Designing an antibody Fv against a bacterial four helix bundle protein

The target is a four helix bundle protein from bacteria, with the sequence: MIYNLHMSETKESLEKRLKLFCFEIVKLTRSLPKTEENKIFGRQIIRSASSIGANYAEAVYGQTRQEFLHCMSISRKETNETLYWLEMILFVNPGYNIKINPLLEENKQILKIFISSIKTIHKNNSK

The starting design, with VH and VL each numbered sequentially, is: VH: EVQLVESGGGLVQPGGSLRLSCAASGFTLSNYGMHWVRQAPGKGLEWVAATHAGDGSTTYADSVKGRFTISADTSKNTAYLQMNSLRAEDTAVYYCARVYSGLSSILWYWGQGTLVTVSS VL: DIQMTQSPSSLSASVGDRVTITCRASQSVGDELAWYQQKPGKAPKLLIYSASNLNSGVPSRFSGSRSGTDFTLTISSLQPEDFATYYCQQGKSTPTFGQGTKVEIK

Structure prediction before any mutation:
């Protein structure tokens, strides 16, 4: 059984939102000065950001509640890791707050979606 | 949910002044900045001005430089467009609009617009 | 400023027709090109971003493509709700718009 997201988000809508977020993270990494730390952080954030959507896509394919919960939990974890890398990138590029702050804000909204969805699944299980 | 609500439009005589407001909700205005786009009756879209995220810098179309001033009040999460020395050709619906991020100027979110009519 | 030249300025079409609208940028904008749909009395609605990506809730009959500085919006099978005015906008620098294309029922 596929669990419903918030009424304002559909399965298709969230998939597109996660892809857009990842594309914008890629644009950010391309705009950074070519320092060693930016290369390292850039590789990390591209991996974590792309994994958010990839695991969500796998979750919607899942045939059991446990498969869905597992993939959703991975997406939540990768969303939180992406937030960490955004903060690290901002720390080493202090003039980039204009470009990074909107992505931090979107990252937090995405995280809330996954936390809420996982909480709802757990609540239904405890009944 | 991102929402933009323009207000302050109306009828004004040539040479007059008017201030438009754009109330933002669902996001922090200072993280994104705000764009103003206008559309004269029966005509196409024309970019007017922007406040940019972070430093609050401003840019203007040549057609409005020296007459229009864009600003923002971050405590109210509201952008403003002060229009002075208005001319008949400034008659338009004025939209405020927001980018997705600072990495592109594609305008993702639009308000419903407010009409400014400059007429004797 | 980057100028956007949009064509045609208007076209008449029937339900079910394939419709093609083009924009040319005066210099490279990469993929930073959006397409909007606007109905009378309404704000523009973002259809396509980054030249070819459909925005959320946009039907799959809409598509966008790029060849160099030439951009194309295609509606594969026109529906009654698609009669509107369409604009392109480059997003690489200060926003500039094409002049618009009015799509009318034949």

All structures and effects on binding described here are computed predictions, presumably reasonable guesses but not measurements.

1. When VH S104I is modeled, the complex is strongly destabilized relative to the starting design, which remains the current lead. The serine in CDR-H3 only grazes target K27, and with isoleucine the Fv cannot be placed reliably. A larger, branched hydrophobic side chain may fit poorly beside this charged residue, or may distort the loop.

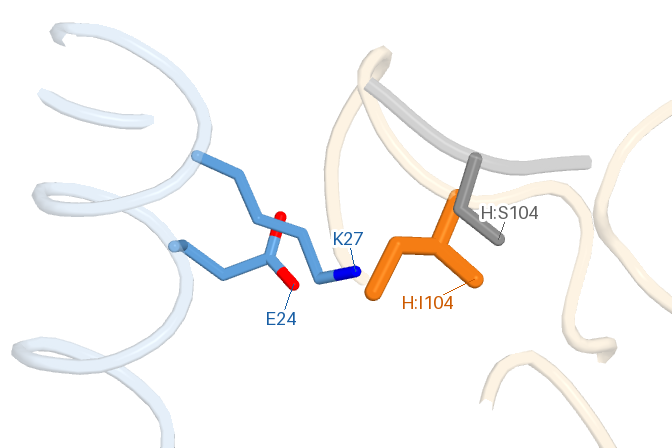
VH S104I near target E24 and K27, with the old side chain gray, the new one orange and target residues blue. The close-ups each come from a single predicted structure, whose polar contacts are dashed; only those that persist from model to model count as bonds in the text.

2. If the binder takes on VL V29I, its engagement with the target will likely be preserved. Neither valine nor isoleucine at this CDR-L1 position makes a lasting contact, so the extra carbon presumably matters little to the interface. The change is not carried forward.

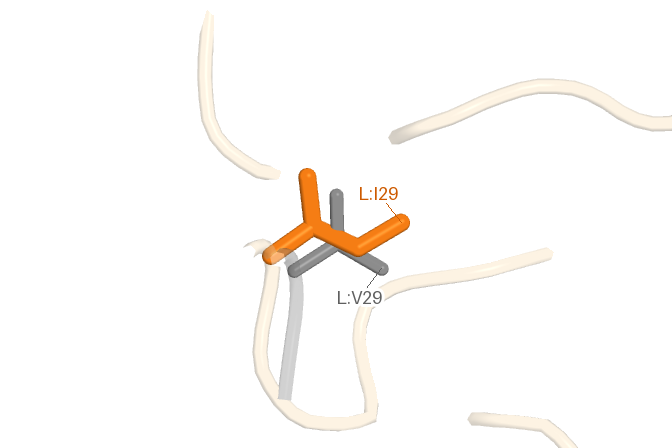
VL V29I, with no target residue close enough to draw.

3. In the VH N31S design, predicted recognition of the target is far poorer. The asparagine in CDR-H1 rests against target N101 and hydrogen bonds to target E105, while the serine design has no dependable binding geometry. Serine can also donate a hydrogen bond, but it may be too small to supply the packing as well.

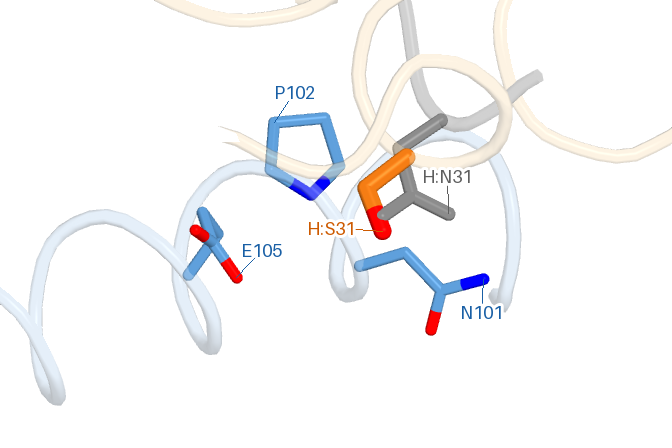
VH N31S with target N101, P102 and E105.

4. Predicted binding by the VH N31T design resembles that of the current lead. Threonine keeps the hydrogen bond to target E105 and the contact with target N101, and also lies against target P102. Its methyl group may provide packing that serine lacks, at least in this sequence. With no clear gain, asparagine stays.

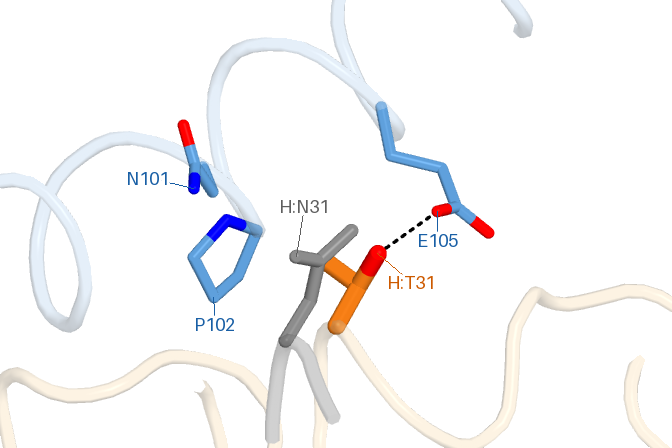
VH N31T with target N101, P102 and E105.

5. If the binder is given VH D55G, it will likely bind the target much worse. The aspartate in CDR-H2 only brushes target I98, yet the glycine design finds no convincing position on the target. So light a contact does not explain the loss. The change creates a run of three glycines, which may leave the loop too flexible.

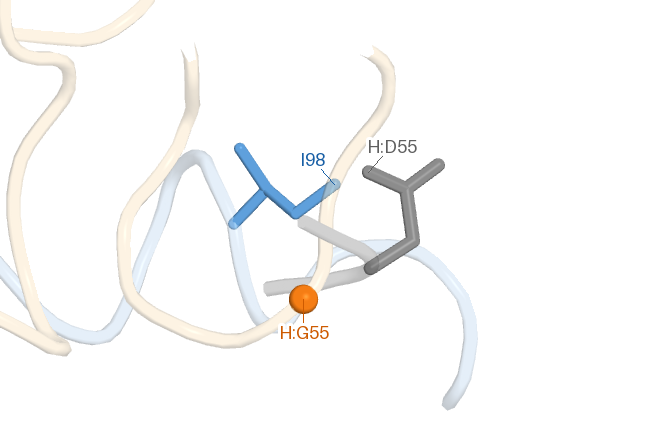
VH D55G laid onto the earlier design's pose, beside target I98.

6. Modeling VH G102I gives a greatly destabilized complex. This CDR-H3 glycine skims target K99 and P102, and with isoleucine the orientation of the Fv becomes uncertain. Glycine lets a backbone approach a surface closely and adopt unusual angles, and a branched side chain could interfere with either.

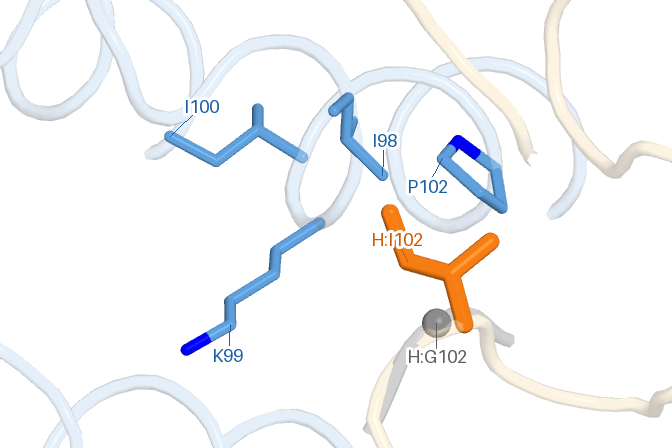
VH G102I laid onto the earlier design's pose, with target I98, K99, I100 and P102.

7. With VH Y32M, engagement with the target will likely be severely impaired. The CDR-H1 tyrosine lies against target P102 and E105 and hydrogen bonds to the backbone of that proline. Methionine gives no trustworthy complex. It has neither the rigid ring nor the hydroxyl, so this design cannot separate their contributions.

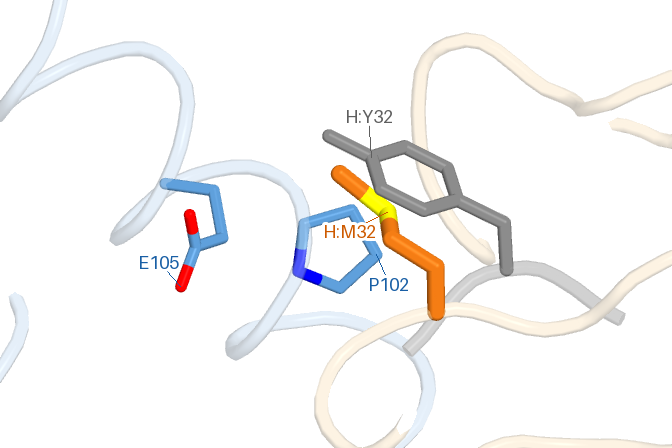
VH Y32M with target P102 and E105.

8. In the VH S105G design, predicted recognition of the target is better, and this becomes the current lead. Neither residue at this CDR-H3 position holds a contact with the target. The differences appear elsewhere: VH H52 in CDR-H2 now leans on target I98, while VH Y32 loses its hydrogen bond to the backbone of target P102. The effect seems indirect, perhaps because glycine lets the loop relax and the Fv settle differently. The designs that follow carry G105.

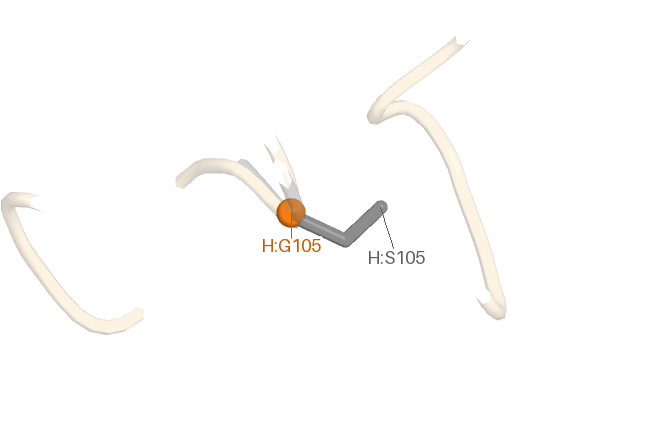
VH S105G, with no target residue close enough to draw.

9. Computed binding by the VL S56E design trails far behind that of the current lead. The CDR-L2 serine lightly touches target S13 and K16, and the glutamate design has no well-defined placement. Although glutamate could in principle pair with that lysine, it may be too long for the site or be repelled by nearby target E9 and E12.

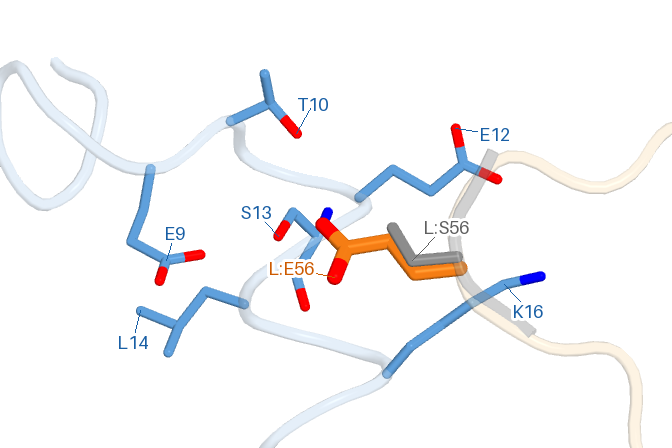
VL S56E laid onto the earlier design's pose, with target residues including E9, E12, S13 and K16.

10. Given VH S101M, the binder will likely bind the target much worse. The CDR-H3 serine hydrogen bonds to target E24, whereas methionine yields no reliable arrangement. A small hydroxyl suits a carboxylate, and the likely cost of the change is replacing that partner with nonpolar bulk.

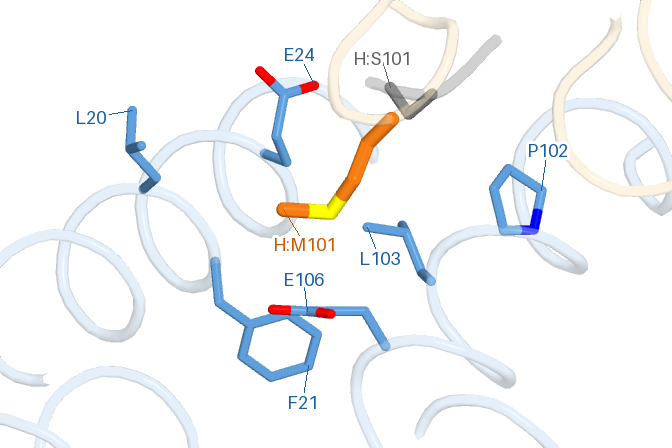
VH S101M with target residues including L20, F21, E24 and E106.

11. When VL N55L is modeled, the complex is strongly destabilized. Both side chains at this CDR-L2 position make only glancing contact with target K16, but across the interface VH H52 loses its contact with target I98. The local contacts do not account for the result. Losing the polar amide may alter the loop and shift how the whole Fv sits.

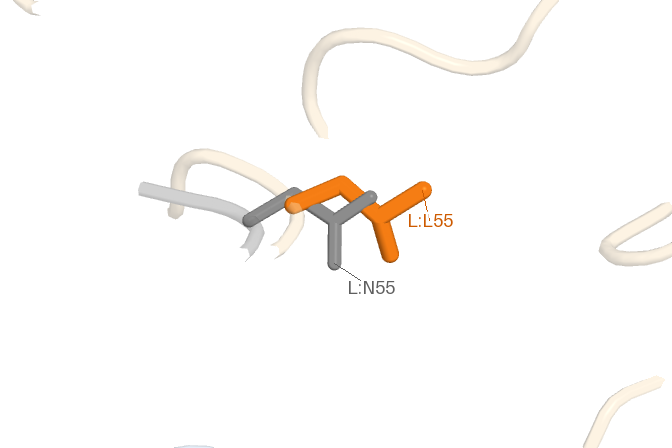
VL N55L, with no target residue close enough to draw.

12. If the binder takes on VH W108Y, its engagement with the target will likely be impaired. Both rings at this CDR-H3 position rest on target L20. Elsewhere, VH Y32 regains its hydrogen bond to the backbone of target P102 and VH Y100 picks up target F21 and E106, but VH H52 and D55 both come away from target I98. The new contacts apparently do not make up for those lost by CDR-H2, and the change is dropped.

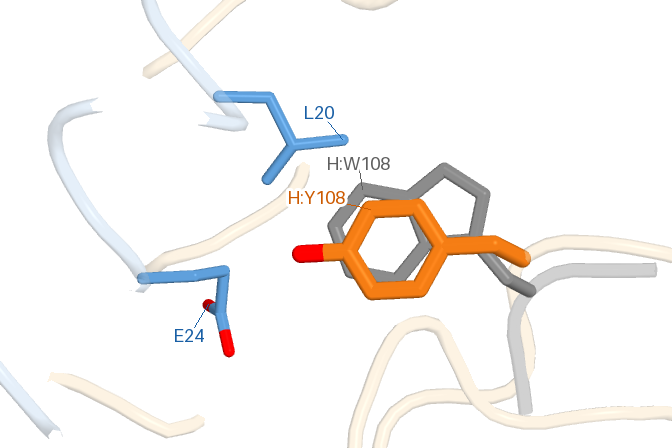
VH W108Y with target L20 and E24.

13. In the design that adds VH N31T to the current lead, predicted recognition is far poorer. Asparagine still meets target N101 and hydrogen bonds to target E105, but threonine now leaves the Fv without a dependable placement. The same change is neutral in design 4, before VH S105G. Tolerance therefore depends on the surrounding sequence, perhaps because the resettled Fv needs the particular reach of asparagine.

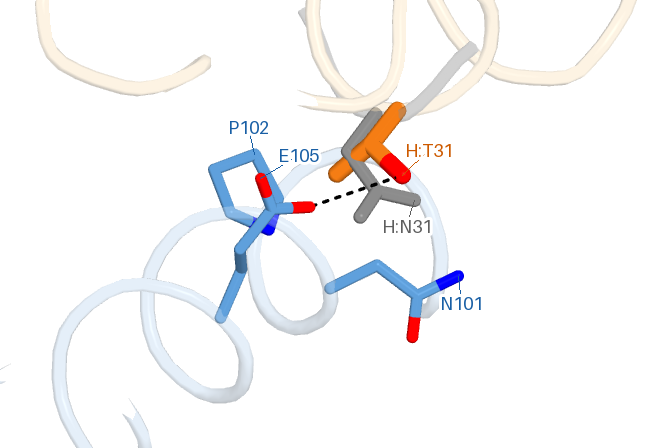
VH N31T beside target N101, P102 and E105.

14. Predicted binding by the VH N31L design falls far short of that of the current lead. Asparagine's contacts with target N101 and E105 give way to an uncertain complex. Leucine is similar in size but its side chain cannot hydrogen bond to the glutamate. Together with serine and threonine, it suggests that this site needs both the shape and the polarity of the amide.

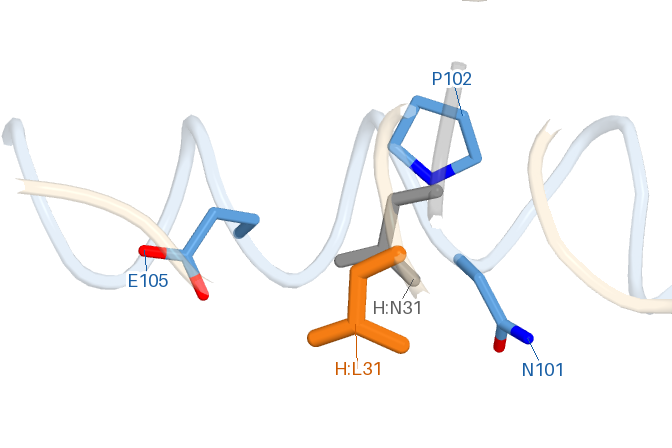
VH N31L with target N101, P102 and E105.

15. If the binder is given VH D55S, it will likely bind much worse. In the current lead the aspartate sits against target I98, and with serine no convincing complex forms. Serine and glycine both shorten the side chain and remove its charge, so flexibility alone is probably not the explanation. Aspartate may help shape CDR-H2 as well as touch the target.

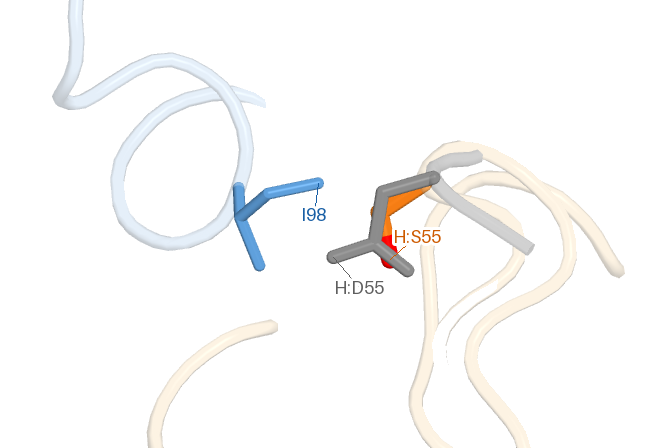
VH D55S laid onto the earlier design's pose, beside target I98.

16. With VH G102W, the modeled complex is greatly destabilized. Glycine passes lightly over target I98, K99 and P102, while the tryptophan design cannot be positioned with any certainty. As with isoleucine, the likely problem is a bulky side chain where the loop runs close to the target.

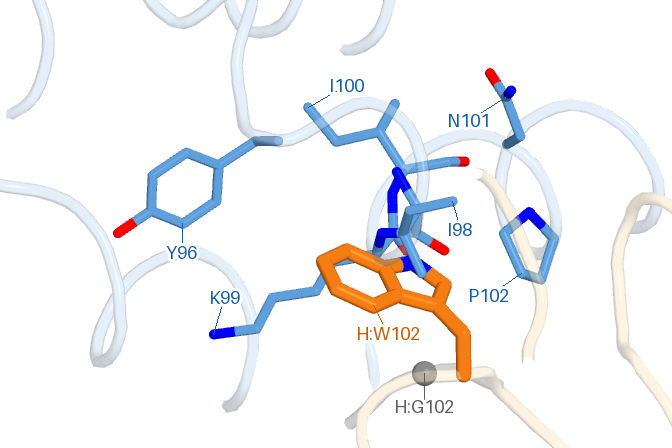
VH G102W laid onto the earlier design's pose, with target residues including Y96, I98, K99 and P102.

17. If the binder takes on VH W108F, its engagement with the target will likely be enhanced, and the change is kept. Phenylalanine covers target L20 as tryptophan does, so the contacts alone do not explain the gain. A compact, wholly nonpolar ring may suit the leucine best. Smaller size cannot be the whole reason, since tyrosine, which differs only by a hydroxyl, fares worse than tryptophan.

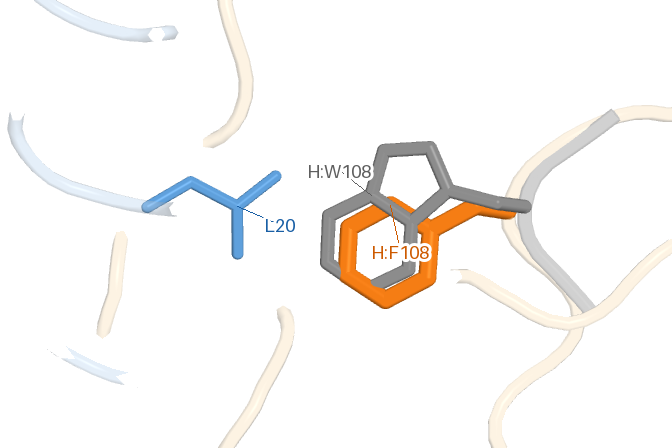
VH W108F with target L20.

The best design overall carries VH S105G and VH W108F: VH: EVQLVESGGGLVQPGGSLRLSCAASGFTLSNYGMHWVRQAPGKGLEWVAATHAGDGSTTYADSVKGRFTISADTSKNTAYLQMNSLRAEDTAVYYCARVYSGLSGILFYWGQGTLVTVSS VL: DIQMTQSPSSLSASVGDRVTITCRASQSVGDELAWYQQKPGKAPKLLIYSASNLNSGVPSRFSGSRSGTDFTLTISSLQPEDFATYYCQQGKSTPTFGQGTKVEIK

It is predicted to bind far better than the starting design, although confidence in its modeled interface is only moderate.

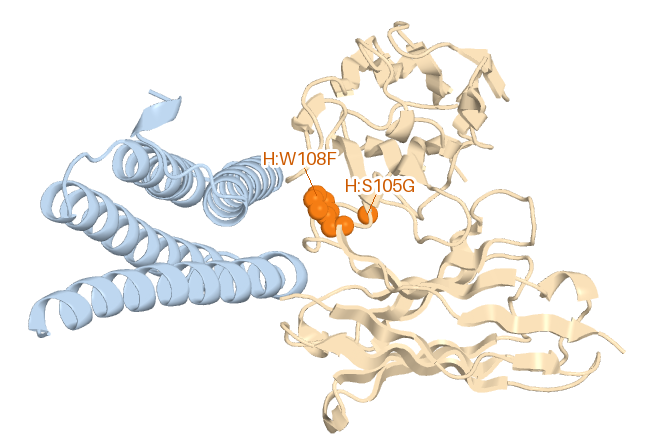
The whole final complex, with the target pale blue, the binder pale orange and the side chains that differ from the start as orange spheres.

For this target, the predictions favor aromatic rings around target L20, supplied by VH Y100, VH F108 and the framework residue VL Y49, with phenylalanine the best of the rings compared at VH 108. Nearby charges have polar partners: VH S101 hydrogen bonds to target E24, and VL E32 forms a salt bridge with target K27. VH L103 lies across target K27, L28 and K99, while VL N53 and S56 meet target F23 and K16, respectively. Of these binder positions, only VH 101, VH 108 and VL 56 are tested by changes, so the roles of the others rest on modeled contacts alone.

Along the target's helical stretch from I98 to E105, the predictions favor asparagine at VH 31 to hydrogen bond with target E105, which the backbone of VH T28 also engages. They favor tyrosine at VH 32 over target P102, and aspartate at VH 55 alongside VH H52 against target I98. In CDR-H3 they prefer small residues, with glycine at VH 102 and 105 and serine at VH 101 and 104. They argue against hydrophobic bulk at VH 101, 102 or 104, a shorter side chain at VH 55, leucine in place of asparagine at VH 31 or VL 55, and glutamate at VL 56. Several of these positions hardly touch the target, so a light contact is no sign that a residue can be changed freely.